# Editing a minibinder against a hemerythrin-like protein

The target was a hemerythrin-like domain-containing protein from Campylobacterota.

Target sequence: MFRSLFKTKNEKLVEKWEEEHRAIVALATKVLESYDAYNEKAAKQALKELNKLAVDHVMDEDLKLFKLMKEETEKIDKHIQSMVEDFVVGFKSTKITLMNFLAKYASPDVPLDDEFYTTFKELVDILAQRISFEESNLYSKLNSD

Starting minibinder: MVVVETTKVGDYTVTLRVERERNGSWIIYRMSLEVPDDEEDEWFRPHAVVIADDPDEAEKEVEKKLKQFREFKKEVIEYLERLERRRR

Here is the predicted structure of the unmutated complex.
């Protein structure tokens, strides 16, 4: 019960980000479940909440990764640096796609159709890939200190 | 609300931008930090969208995220300043 009193700064940060990952997945699931139940209002509300949480999570990570990668470059293995840089570049297109998706489908005037469902599943898959990369490659290295 | 905050650091220009648009009954704010002259600008281009049906709620959320973007901009500027000192 008192283990949390002795966690390092990095361990607390990783725990926070992993909790946010679970919340992101839960919200994505709620969008899909609401869509499948023909509850468009609930699906759009969950989508708005997902956007807010995902954007806040990514901004927090990007800032902290920026500081690590740009201020402590000499301490980081070049292979890891290259993987993180490739990941950040790949996720840029996901950020833009998510913003355009939300701008289109958050509107009350735009129905949640088959295109919405197909595109949203693709976005969820990309988010899941980011989560997997972070938990397998990035967070484990932060905790090994 | 429309915000454009530009800072020059040597050859670099760092711009924080907030743009408002309406989409039916919804208000959208698109927010970004831009460093157009850097090959590595993928790290310098955080983006966000704020969507709300209530103008007061939208502005509160934009103000919250603006604080985050200004912090990010500060870190980018400090990094670029270190780069400029090393080039001298």
């Amino acid at each position: 019960m008192f283990r949390s009193l002795f966690k390092t700064k990095n361990e607390k940060l990783v725990e926070k980000w992993e909790e946010e990952h679970r919340a992101i997945v839960a919200l994505a699931t709620k969008v899909l479940e609401s869509y499948d139940a023909y509850n468009e209002k609930a699906a759009k509300q969950a989508l708005k909440e997902l956007n807010k949480l995902a954007v806040d999570h990514v901004m927090d990570e990007d800032l902290k990764l920026f500081k690590l990668m740009k201020e402590e470059t000499e301490k980081i293995d070049k292979h890891i640096q290259s993987m993180v840089e490739d990941f950040v570049v790949g996720f840029k297109s996901t950020k833009i796609t998510l913003m355009n998706f939300l701008a289109k489908y958050a509107s009350p005037d735009v129905p949640l159709d088959d295109e919405f469902y197909t595109t949203f599943k693709e976005l969820v898959d990309i988010l899941a890939q980011r989560i997997s990369f972070e938990e397998s490659n990035l967070y484990s290295k932060l905790n090994s200190d | 609300m429309v915000v454009v905050e530009t800072t020059k650091v040597g050859d670099y220009t760092v711009t924080l931008r907030v743009e408002r648009e309406r989409n039916g009954s919804w208000i959208i704010y698109r927010m970004s930090l831009e460093v157009p002259d850097d090959e590595e600008d993928e790290w310098f281009r955080p983006h966000a969208v704020v969507i709300a049906d209530d103008p007061d709620e939208a502005e509160k959320e934009v103000e919250k995220k603006l604080k985050q973007f200004r912090e990010f901009k500060k870190e980018v500027i400090e990094y670029l300043e270190r780069l400029e000192r090393r080039r001298r």

All structures and binding outcomes described here were predicted by computation, and none was measured.

## Round 1: F72L

The edit F72L, in the binder's helix, decreased predicted affinity. The phenylalanine had rested against target D62, L63 and F66, whereas leucine reached only L63 and F66. Nearby, binder E75 lost touch with target L63. A broad, flat ring probably covered this largely hydrophobic patch better than a smaller, branched side chain. The starting sequence remained the working design.

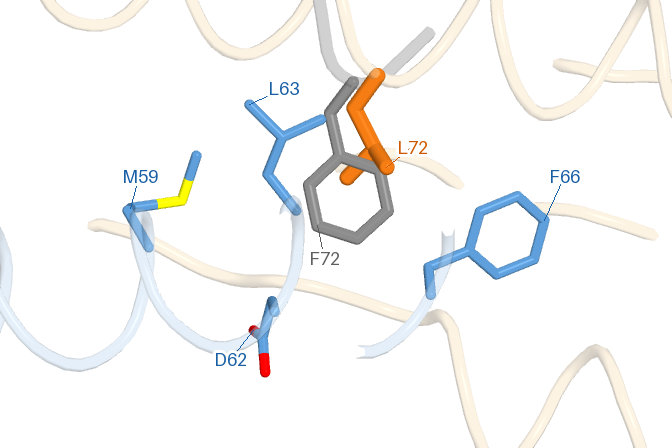
F72L beside target M59, D62, L63 and F66, with the old side chain in gray, the new one in orange and target residues in blue. Each close-up shows one of several predicted models, with close polar atoms joined by dashes; the discussion ignores those that don't recur across predictions.

## Round 2: S25T, E61D and F72Y

Together, S25T, E61D and F72Y left predicted affinity about the same. Tyrosine preserved both the ring at binder position 72 and its contacts with target D62, L63 and F66. Binder T25, in a loop, only grazed the target, much as serine had. Shortening helix residue E61 removed its salt bridge to target K52, but new bridges joined binder D53 to target K48 and binder K64 to target D56. These changes may have offset one another. None of the edits was kept.

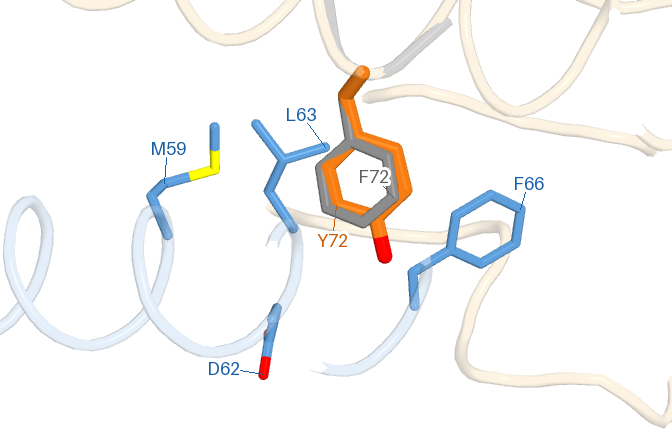
F72Y with target M59, D62, L63 and F66.

## Round 3: F44I, F72I and E75D

Predicted affinity decreased with F44I, F72I and E75D. Binder I44, on the fourth strand, still met target F66 and also reached K70. In the helix, however, I72 touched only target L63, and D75 exchanged packing against target L63, F66 and K67 for a salt bridge to K67. The binder's helix thus covered less of target F66. This resembled round 1, although no single edit could be blamed, and all were discarded.

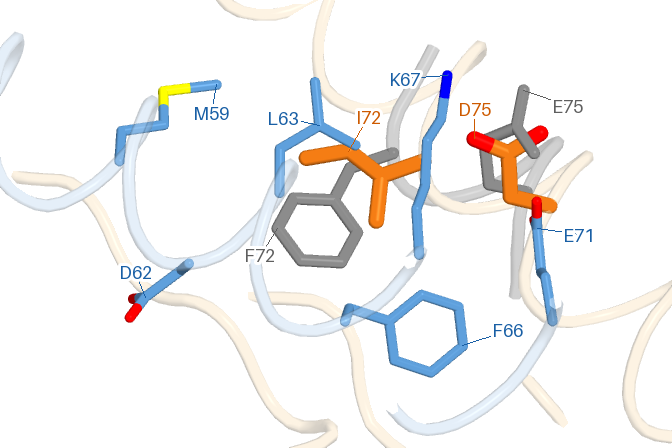
E75D and F72I near target D62, L63, F66 and K67.

## Round 4: E75D

On its own, E75D made no appreciable difference to predicted affinity. The shorter side chain gave up its packing on target L63, F66 and K67, so those contacts apparently mattered little. The decrease in round 3 therefore more likely involved the isoleucines. Binder F72 also lost contact with target D62 here, suggesting that this contact alone had not explained round 1. The working design retained E75.

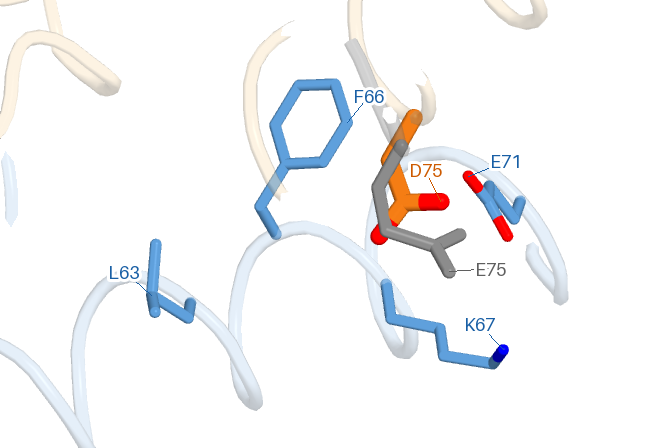
E75D alongside target L63, F66, K67 and E71.

## Round 5: W43V, A48L and E71N

The combination of W43V, A48L and E71N brought a decrease in predicted affinity. Binder W43, in a loop, had spread across target L65, F66, M69, K70, E85 and V88, while valine merely brushed V88 and K92. On the fourth strand, L48 pressed against target V55 and M59, where alanine had made little contact. Helix residue N71 largely withdrew from target L63. Either the missing tryptophan surface or the added bulk at position 48 could have been costly, and the edits were dropped.

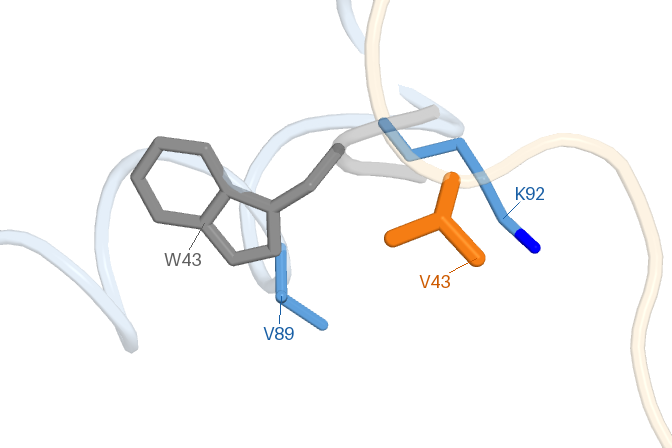
W43V near target V89 and K92, with the old binder laid onto the new pose.

## Round 6: W43Q, E61Y and F72E

With W43Q, E61Y and F72E, predicted affinity decreased sharply. The binder could not be placed reliably, so only the former contacts offered clues. The edits removed the aromatic side chains that had met target F66, along with the acid that had paired with target K52. A glutamate at binder position 72 would also have faced hydrophobic residues and the like charge of target D62, plausibly a poor match. The working design was unchanged.

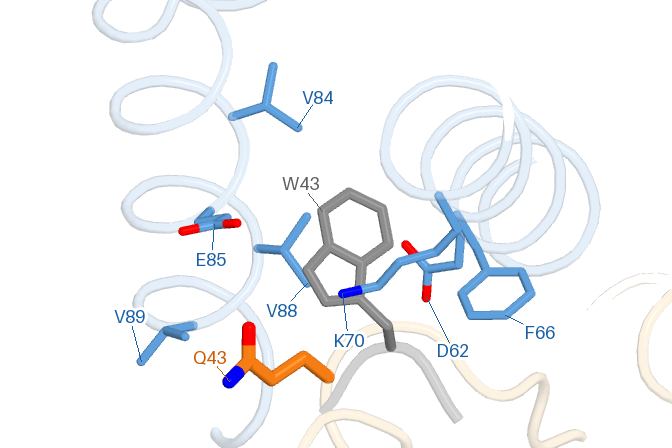
W43Q with target residues including F66, K70, E85 and V88.

## Round 7: I51F

Predicted affinity increased with I51F. In the loop after the binder's fourth strand, isoleucine had touched target L102 and A106. Phenylalanine kept both and extended to target K48, N51 and A103, while nearby binder D53 formed a salt bridge with K48. The larger ring appeared to fill the space between two target helices, covering small hydrophobic residues and the nonpolar part of a lysine. This variant became the working design.

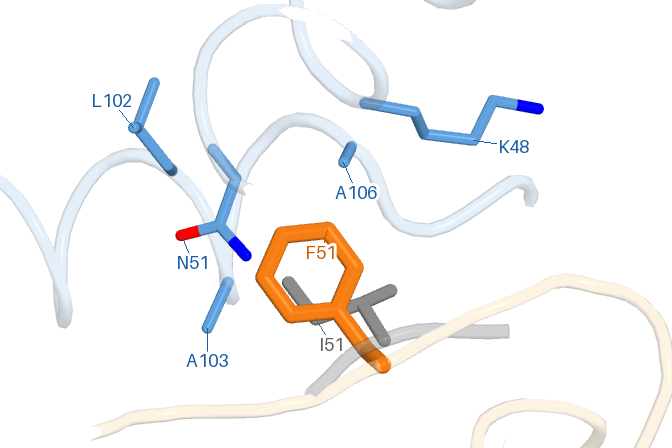
I51F among target K48, N51, L102, A103 and A106.

## Round 8: L16I

L16I left predicted affinity essentially unchanged. This position on the binder's second strand made no lasting contact with the target before or after the edit. Contacts shifted around binder W43 and F44, but exchanging similar hydrophobic residues away from the interface had no evident benefit. Leucine was retained.

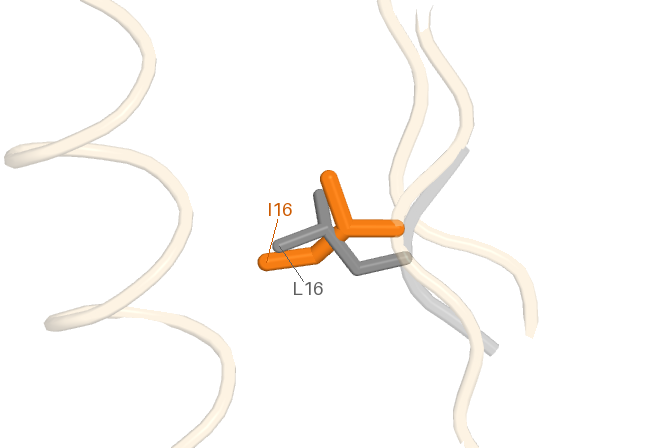
L16I, with no target residue close enough to be drawn.

## Round 9: F51I, V76I and Y79F

Combining F51I, V76I and Y79F decreased predicted affinity. The restored isoleucine at binder position 51 touched only target A103. In the helix, I76 still met target F66, and F79 added target M69 to the tyrosine's contacts with F66 and K70. Given round 7, losing the ring at position 51 was the likeliest cause, although the helix edits were not tested separately. The working design kept F51 and took neither helix edit.

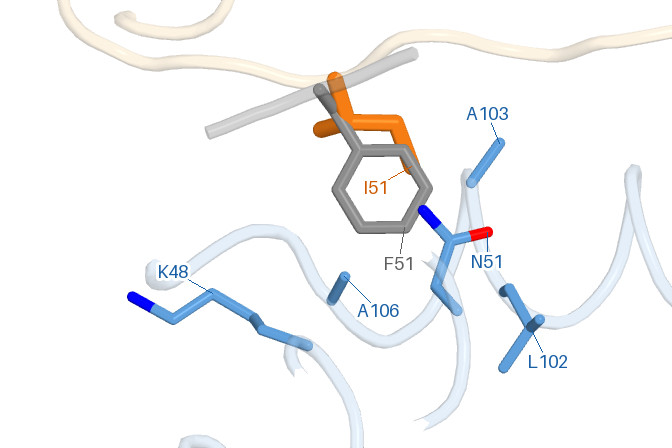
F51I with target K48, N51, L102, A103 and A106.

## Round 10: A48F

A large decrease in predicted affinity followed the single edit A48F. On the binder's fourth strand, alanine had lightly touched target V55 and M99, whereas phenylalanine packed against V58 and M59. More hydrophobic contact was therefore no guarantee of improvement. The ring may have been too bulky to let the strand settle as before, a reading also consistent with leucine in round 5. Alanine stayed.

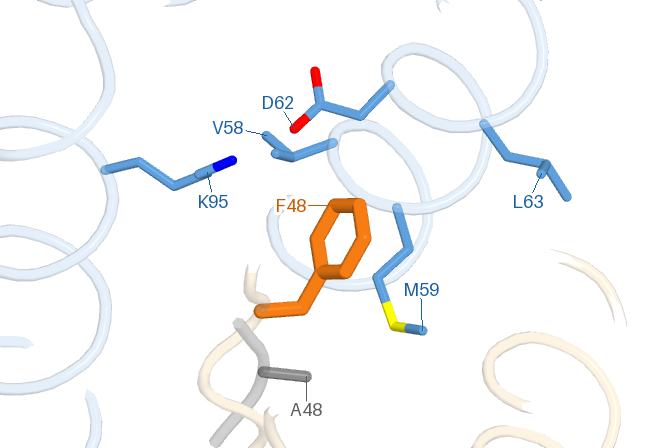
A48F near target V58, M59, D62, L63 and K95, with the old binder laid onto the new pose.

## Round 11: W43Q, F44Y and F72L

W43Q, F44Y and F72L together decreased predicted affinity steeply. As in round 6, no dependable binding arrangement emerged. All three original binder residues had touched target F66, and F72L had already been unfavorable alone. Removing the rings at positions 43 and 72 together, a feature shared with round 6, may have left too little hydrophobic surface to hold this region in place. The edits were not carried forward.

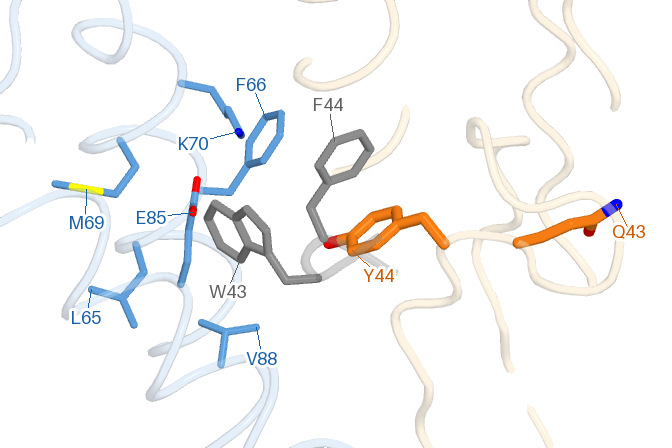
W43Q and F44Y near target L65, F66, M69, K70 and V88, with the variant laid onto the earlier design's pose.

## Round 12: F44Y, P46M and H47F

The edits F44Y, P46M and H47F increased predicted affinity. All lay on the binder's fourth strand. M46 packed against target M59, and F47 against target I96 and M99, surfaces that proline and histidine had only skimmed. Y44 left target F66 and K70 and made just a glancing contact with V88. Better coverage of hydrophobic target residues offered a plausible explanation, and removing proline may also have suited the strand's backbone. The individual contributions remained unknown, and all three edits entered the working design.

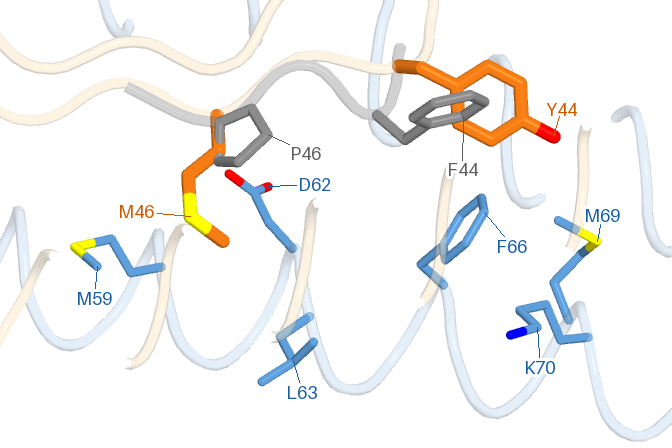
F44Y and P46M with target residues including M59, D62, F66 and K70.

## Round 13: R86K

Predicted affinity held about level with R86K. Near the end of the binder's helix, arginine had made marginal contact with target E74, and lysine found no consistent partner. The edit preserved the positive charge at a position that seemed peripheral, and it was not adopted.

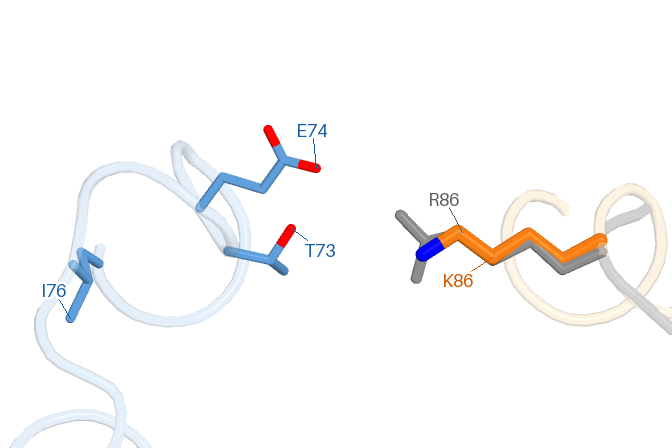
R86K near target T73, E74 and I76.

## Round 14: N23K, V49P and F69M

Predicted affinity decreased greatly with N23K, V49P and F69M. Binder V49, on the fourth strand, had made a backbone hydrogen bond to target N51. Proline packed on target V55 and M99 but lost that bond, as might be expected of a residue with no backbone NH. Binder F51 also lost target K48, and binder R30 lost its hydrogen bond to target N100. Helix residue M69 still met target M59, while K23, on the second strand, grazed target A103 instead of S107 and D109. Distortion of the fourth strand was a plausible but unproven cause, and the variant was set aside.

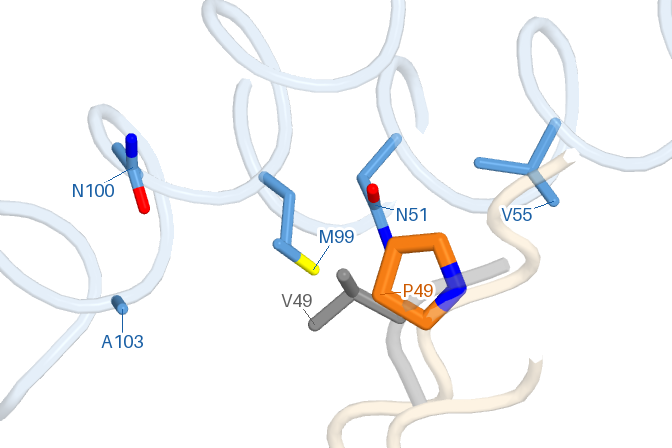
V49P among target N51, V55, M99, N100 and A103.

## Round 15: N23K

Alone, N23K decreased predicted affinity, though less than the preceding combination. Asparagine and lysine both made only faint contact with target S107 and D109, so the contacts did not explain the result. The smaller decrease suggested that V49P, F69M or both had added to the loss in round 14. The working design kept N23.

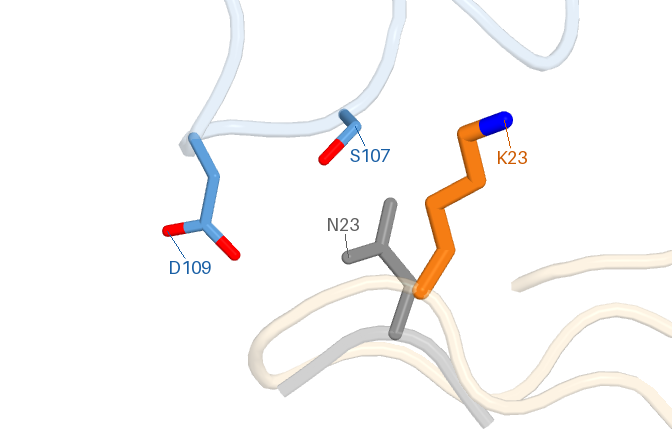
N23K beside target S107 and D109.

## Round 16: W26F, K65R and E75D

W26F, K65R and E75D produced a large decrease in predicted affinity. On the binder's third strand, tryptophan had spanned target K48, S107 and P108, but phenylalanine reached only P108. Binder F51 also lost target L102. In the helix, R65 preserved packing on target V55 and M59 and the salt bridge to D56. Binder D75 lost target F66 and a backbone hydrogen bond to K70, while forming salt bridges with K67 and K70. Since E75D had been neutral in an earlier background, the smaller ring at position 26 was a reasonable suspect, but it was never tested alone. None of the edits was kept.

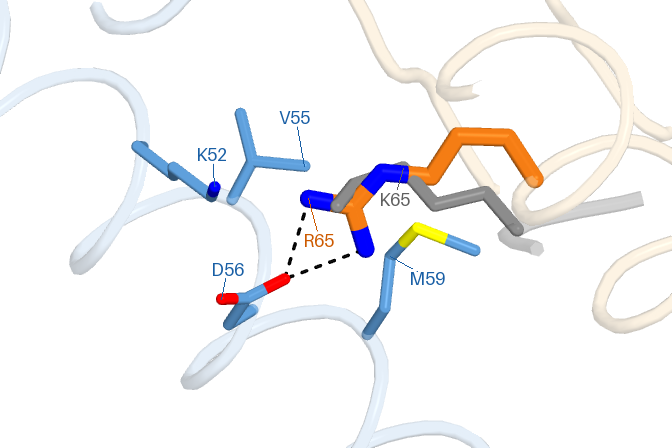
K65R with target K52, V55, D56 and M59.

## The final design and what the target favors

The best design overall came from round 12 and carried F44Y, P46M, H47F and I51F. Its predicted affinity was far higher than that of the starting design, and its interface was modelled with confidence.

Final minibinder: MVVVETTKVGDYTVTLRVERERNGSWIIYRMSLEVPDDEEDEWYRMFAVVFADDPDEAEKEVEKKLKQFREFKKEVIEYLERLERRRR

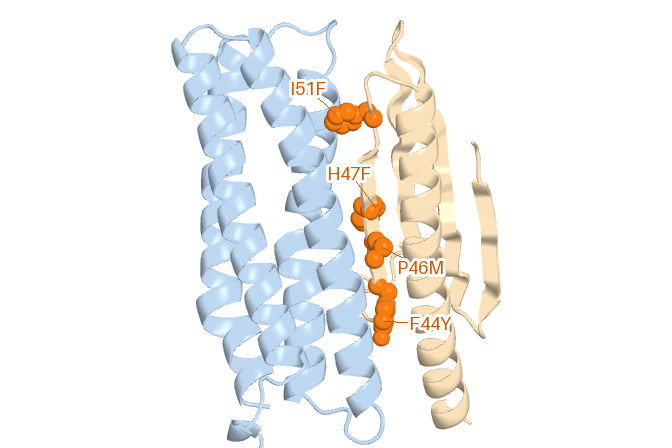
The final complex, with the target in pale blue, the binder in pale orange and side chains that differ from the start as orange spheres.

The predictions favored aromatic side chains at two separate sites. Binder position 51 did better with phenylalanine than isoleucine against target K48, N51, L102, A103 and A106. Position 72, facing target L63 and F66, preferred phenylalanine to leucine and appeared to tolerate tyrosine. With less direct evidence, the predictions supported tryptophan at binder position 26, against target K48, S107 and P108. Variants replacing binder W43 all fared worse, but each carried other edits, and W43 was not among the final model's main contacts.

Along the fourth strand, the favored pattern placed hydrophobic binder M46 on target M59 and F47 on target I96 and M99, an arrangement tested only together with Y44. It kept position 48 small and preserved the backbone hydrogen bond from binder V49 to target N51. Around these contacts, binder acids E42, D53, E61, E71, E75 and E78 paired with target lysines, and binder K65 with target D56, although no round established the value of a single salt bridge.

The predictions argued most directly against a bulky ring at binder position 48, lysine at 23, and replacing the rings at 51 or 72 with branched aliphatic side chains. More tentatively, they disfavored proline at 49, a smaller ring at 26, and removing the aromatic residues at 43 and 72 together.